Side-chain substitutions in a minibinder for a ferredoxin-type protein

A phenylalanine, set in a helix among glutamates and histidines, was the most distinctive residue of the site on the target, a 4Fe-4S ferredoxin-type domain-containing protein from Bacillota. All structures and outcomes below were computed predictions, untested by experiment.

The target sequence: MLNELISELNTRGATIVKVVDISMLSANENHGYNISILIGIVLSPSYIFRLSKENIIDHSEFQEKEHLTHELAEWTADFIIAKGYKAFALSDRNLMHGFFDKATKTSSLPHKKIAILAGLGWIGKNNLLVTQEYGSALCMCTVLSNAPLPTENRSILMPKCRNCTVCKDICPAGVIHGTTWEIGMNRDLVVDVYHCNGCLKCLANCTWTQKYMENNFK

The starting binder, 67 residues long: QSSEELVENYLDEEDFERFVKAYYKEFEKLGKKVVKIKKPKGKDFKKLSKEGKKYVLSYIYLLKRLS

Each mutant carried substitutions in the binder and was compared with the template from which it was made, meaning the best design so far.

The L62V+S67A mutant looked, as modelled, like neither a better nor a worse binder than the start, which remained the template. In binder helix 4, Val62 kept leucine's packing against the target's Gly198 and Leu200 and also met its Phe62. The terminal Ala67 lay on the target's Thr106 and Ser107 as serine had, suggesting that the hydroxyl was dispensable.

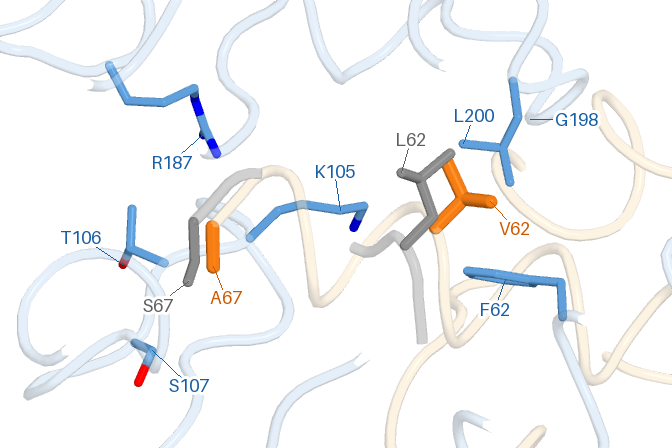
L62V+S67A near target Phe62, Thr106, Ser107 and Leu200, with old side chains gray, new ones orange and target residues blue. Here and below, any dashes link polar atoms that lie close in one sampled model; the text counts only contacts that most of the models share.

Swapping in L11F+F19V was predicted to strengthen binding. In a binder loop, Leu11 had only grazed the target's Lys102, whereas Phe11 hydrogen-bonded to it through the backbone. Position 19, in helix 2, stayed marginal to target Asn197, but the binder's Arg18 gained a hydrogen bond there, and its Glu26 a salt bridge to target Lys201. The benefit may have been indirect. Both substitutions entered the template.

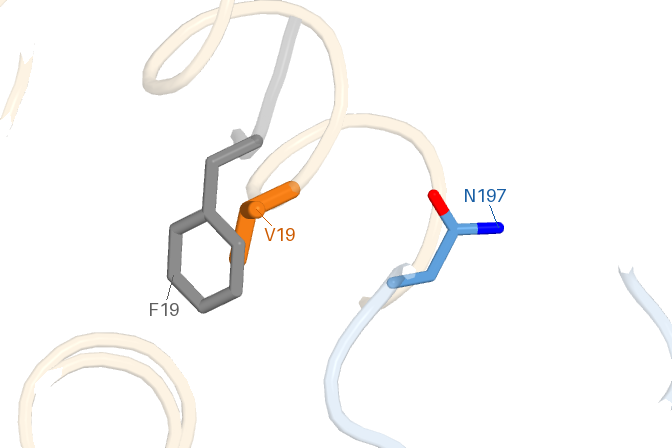
F19V beside target Asn197.

With K64A+R65Q, the binder ended up with predicted binding much like the template's, and neither substitution was kept. In helix 4, Ala64 gave up a salt bridge to target Asp92. Gln65 traded a salt bridge with target Glu66 for a hydrogen bond and preserved the bonds to target Lys112 and Leu138. Neither positive charge seemed essential.

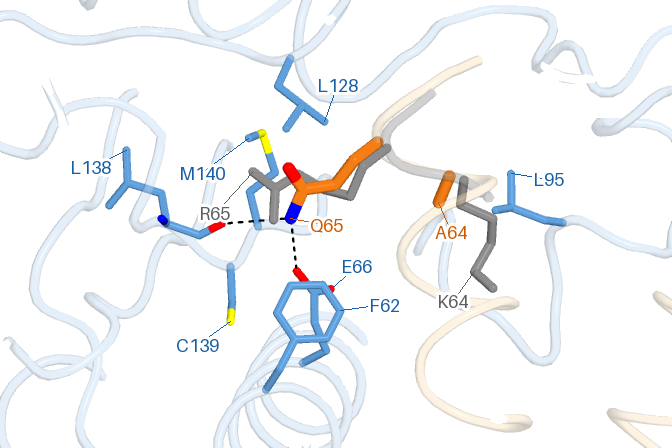
K64A+R65Q with target Phe62, Glu66, Leu95 and Leu138.

The modelled interaction was essentially undisturbed by Y61F+S67E, so the template stood. In helix 4, Phe61 retained most of tyrosine's packing but lost its hydrogen bonds to target His67 and Asp92. The binder's Glu67 added hydrogen bonds to target Ser107 and reached Phe100 and Pro110. Either the tyrosine hydroxyl mattered little or the new terminal contacts offset its loss.

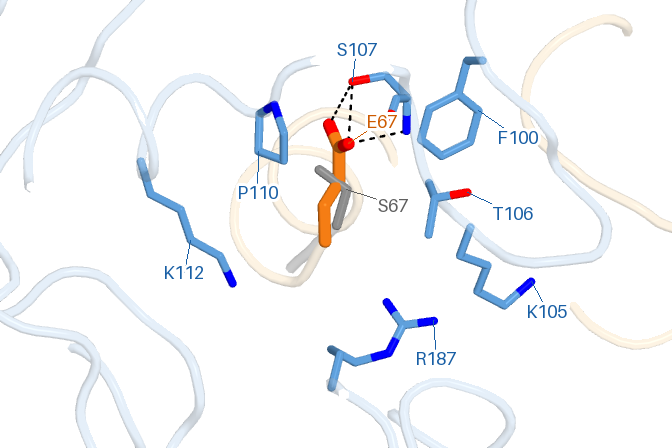
S67E among target Phe100, Thr106, Ser107 and Pro110.

For L6F+L66Y, computed binding was weaker than the template's, and the pair was dropped. Phe6, in helix 1, added target Met96 to the existing contact with Asp92. Tyr66, ending helix 4, kept leucine's packing on target Asn127, Leu128, Val193 and Cys196 and gained a backbone hydrogen bond to Lys112. These added contacts did not explain the decline, though either ring may have been too bulky.

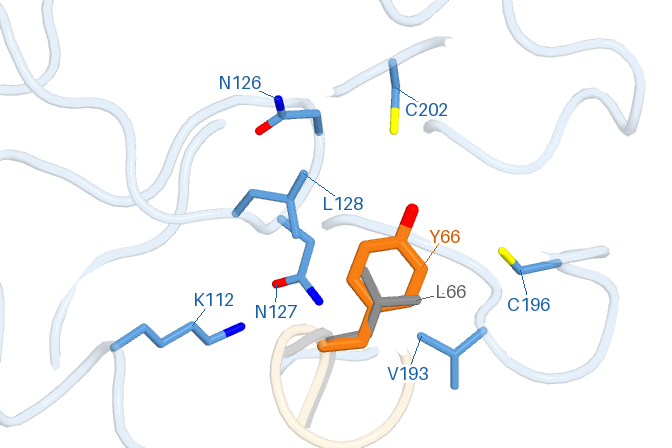
L66Y with target Lys112, Asn127, Leu128 and Val193.

The D15Y+L57H mutant looked like a far worse binder in the prediction and was set aside. Asp15, in helix 2, had formed a salt bridge with target Lys105, whereas tyrosine merely packed against that lysine and Tyr194. In helix 4, His57 made only glancing contact, as leucine had. Losing the charge pair was a plausible cause, although the binder's Asp12 picked up the lysine and the histidine could have contributed.

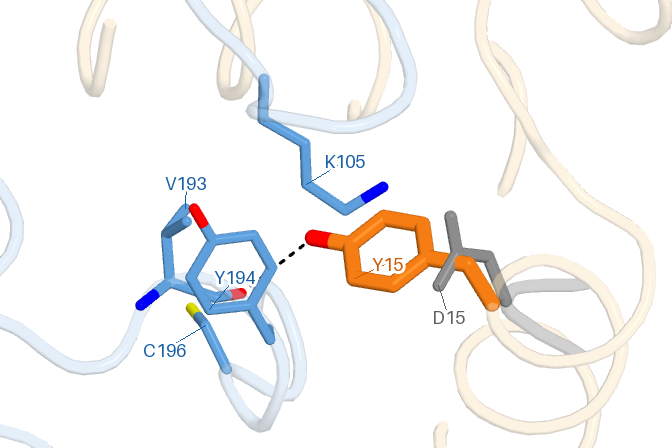
D15Y beside target Lys105 and Tyr194.

Introducing K54H+S58H was expected to leave a weaker binder, so the template was unchanged. Both positions lay in helix 4. His54 exchanged lysine's hydrogen bond to target Ser60 for bonds to His59 and Gln63. His58 kept serine's packing on target His59 and Phe62 and extended to Gly198 and Leu200. Fitting the larger residue may have shifted the binder, since its Phe11 lost the bond to target Lys102.

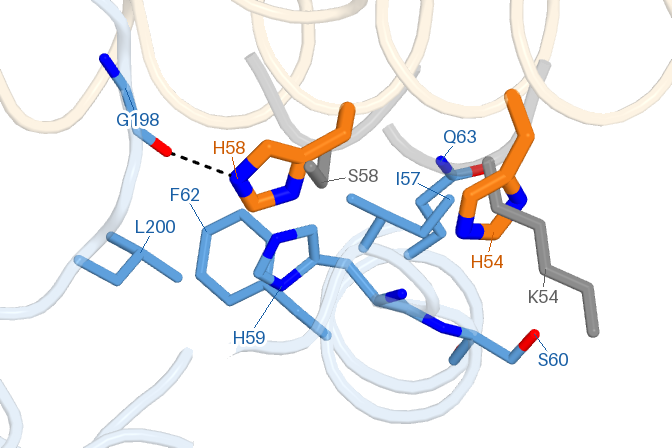
K54H+S58H with target His59, Ser60, Gln63, Gly198 and Leu200.

With R18K+Y61V, the binder ended up far weaker in predicted affinity, and neither substitution went forward. Lys18 kept arginine's hydrogen bonds to the target backbone at Tyr194 and Cys196 but lost the one to Asn197. The binder's Tyr61 had spanned target Phe62, Gln63, Glu66, His67, His70 and Asp92, whereas valine reached only Phe62 and Glu66. Since phenylalanine had been tolerated, the missing ring was the likelier cause.

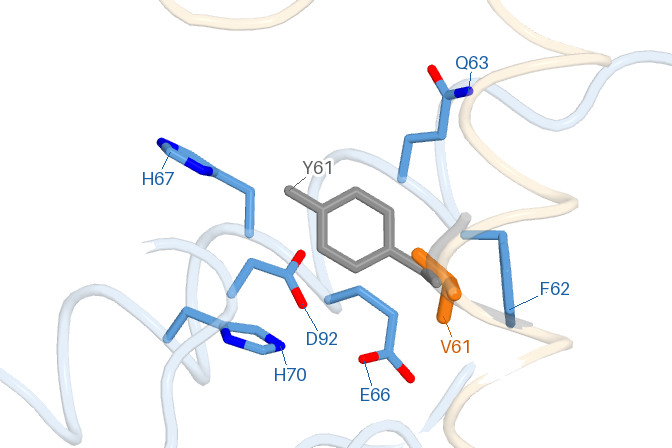
Y61V facing target Phe62, Glu66, His67, His70 and Asp92.

Q1M+F27L reinforced the modelled interaction, and this mutant became the template. At the binder's amino terminus, Met1 gave up glutamine's hydrogen bond to the backbone of target Arg93 but packed on both Arg93 and Met96, a reasonable setting for a flexible nonpolar chain. In helix 2, Leu27 lost phenylalanine's contact with target Ile57, which the binder's Tyr23 and Glu26 now covered. Either substitution could have supplied the gain.

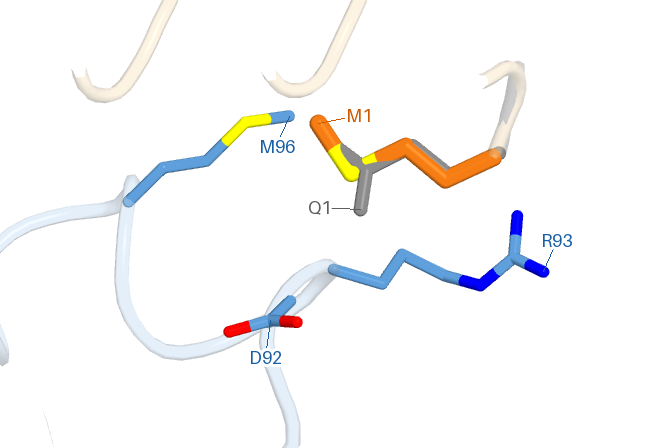
Q1M near target Asp92, Arg93 and Met96.

Predicted binding of K64N+R65L was on par with that of the template, which was retained. Asn64 lost the salt bridge to target Asp92 and only brushed the surface. Leu65 lost the salt bridge to target Glu66 and the backbone bond to Lys112, but lay against Phe62, Glu66 and Met140. Nonpolar packing apparently could stand in for arginine's polar contacts.

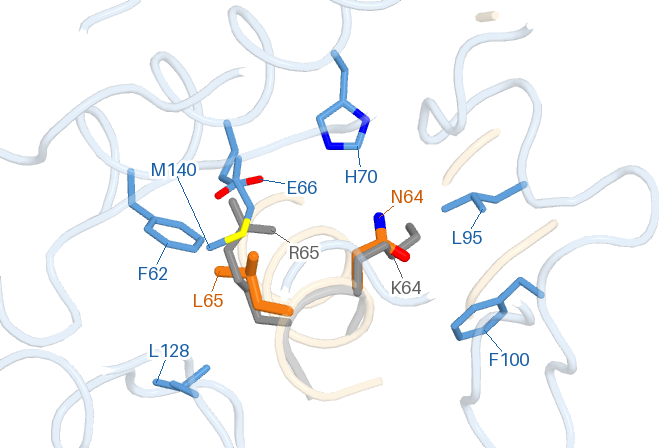
K64N+R65L with target Phe62, Glu66, Leu95 and Met140.

The Y10T+L66H mutant looked like a worse binder when modelled and was discarded. Tyr10, in helix 1, had packed on target Asp92, Met96 and Phe100 while hydrogen-bonding to the target backbone, and the short threonine did none of this. His66 kept leucine's backbone bonds and added a hydrogen bond to target Asn127. The lost tyrosine, or a polar ring against target Leu128 and Val193, could have been responsible.

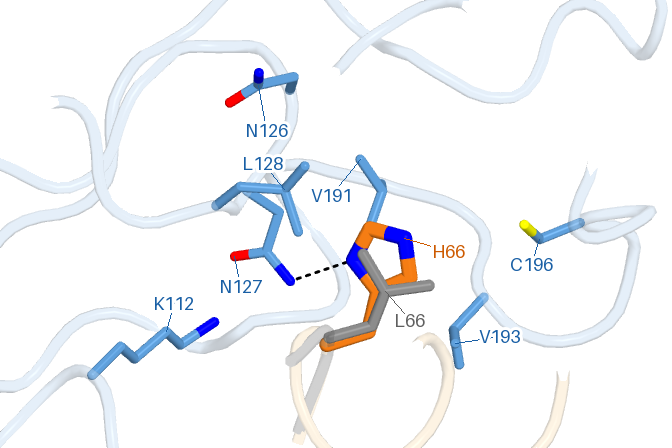
L66H among target Asn127, Leu128 and Val193.

Swapping in L57Q+R65W was predicted to weaken binding, and the template stayed. Gln57 rested on target Gln63 as leucine had. Trp65 replaced the salt bridge to target Glu66 with a hydrogen bond and spread over Phe62, Leu128, Leu138, Cys139 and Leu203. Uncharged residues had been tolerated here, so bulk seemed a better explanation than charge, especially as the binder's Tyr61 and Leu66 both lost some packing. A cost from Gln57 remained possible.

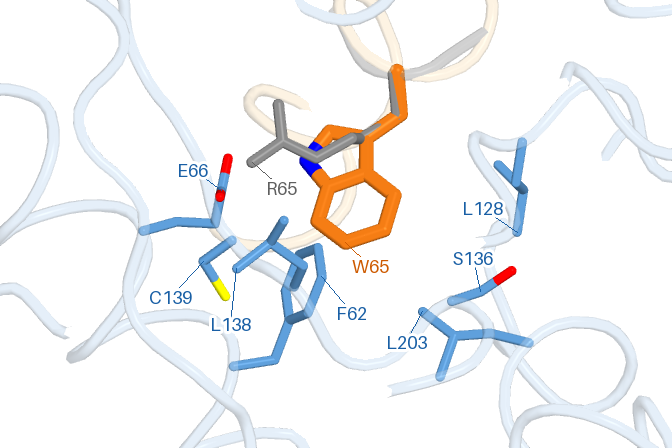
R65W with target Phe62, Glu66, Leu128, Leu138 and Leu203.

Given F11L+G42K, the binder ended up stronger in predicted binding and became the template. Restoring Leu11 removed the backbone bond to target Lys102, and Lys42, in helix 3, put a like charge near that same lysine where glycine had made no lasting contact. Neither local change explained the gain. Elsewhere, the binder's Ser58 acquired a hydrogen bond to target His59 and its Glu51 packed on target Ile57, perhaps reflecting better seating of helix 4.

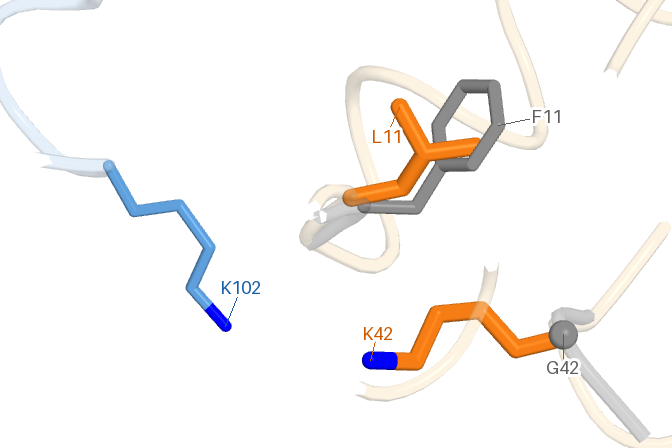
F11L+G42K near target Lys102.

The computed interaction was undermined by N9W+S58F, which was not kept. Trp9, in helix 1, packed on target Met96 just as asparagine had. Phe58 lost serine's hydrogen bond to target His59 and reached Phe62, Gln63 and Leu200, while the binder's Glu26 lost its salt bridge. As with histidine, a large residue at position 58 may have disturbed the fit.

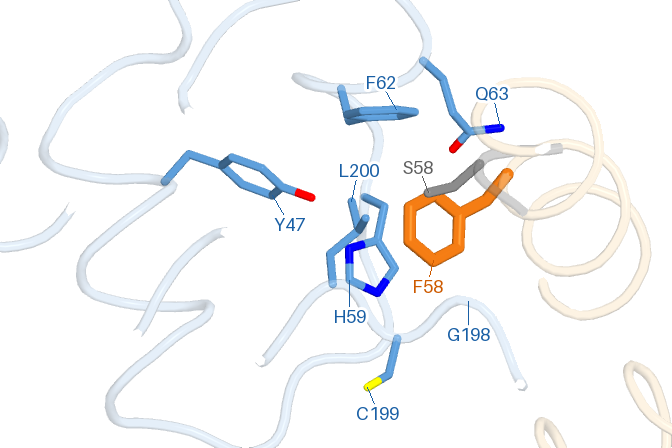
S58F among target His59, Phe62, Gln63 and Leu200.

For L27I+S58L, expected binding was weaker than the template's, and the pair was left behind. Leu27 touched target Ile57 in this template, and isoleucine did likewise. Leu58 gave up the hydrogen bond to target His59 while adding packing on Phe62 and Leu200. Every enlargement of Ser58 had thus accompanied a decline, suggesting limited room, although none was tested alone.

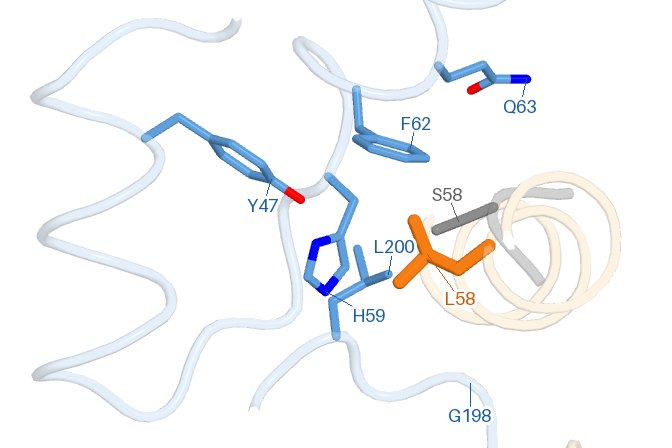
S58L beside target His59, Phe62 and Leu200.

The best design overall was the F11L+G42K mutant, which differed from the start by Q1M+F19V+F27L+G42K. It was predicted to bind far better than the start, with a confidently modelled interface.

Its sequence: MSSEELVENYLDEEDFERVVKAYYKELEKLGKKVVKIKKPKKKDFKKLSKEGKKYVLSYIYLLKRLS

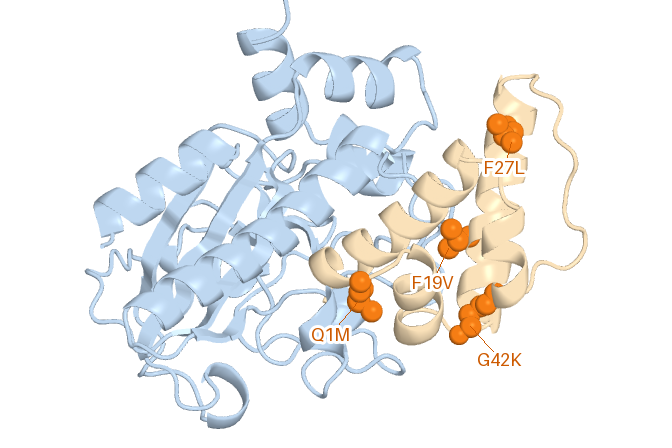
The final complex, with the target pale blue, the binder pale orange and the side chains of Q1M+F19V+F27L+G42K as orange spheres.

The predictions favored an interface centred on binder helix 4. It called for an aromatic ring at position 61 against the target helix bearing Glu66 and His67, a small serine at 58 beside target His59, and aliphatic residues at 62, on target Leu200, and at 66, on target Leu128 and Val193. Binder positions 64, 65 and 67 accepted changes of charge. Around this core, the better designs kept Tyr10 on target Met96 and Phe100, Asp15 paired with target Lys105, and Arg18 bonded to the target backbone, and they added Met1 against target Met96.

The predictions disfavored larger residues at binder position 58, rings at 66, tryptophan at 65, and loss of the rings at 10 and 61 or the acid at 15. Because substitutions came in pairs, each preference remained an inference. Taken together, they favored side chains sized to the available space over bulkier ones that simply touched more of the target.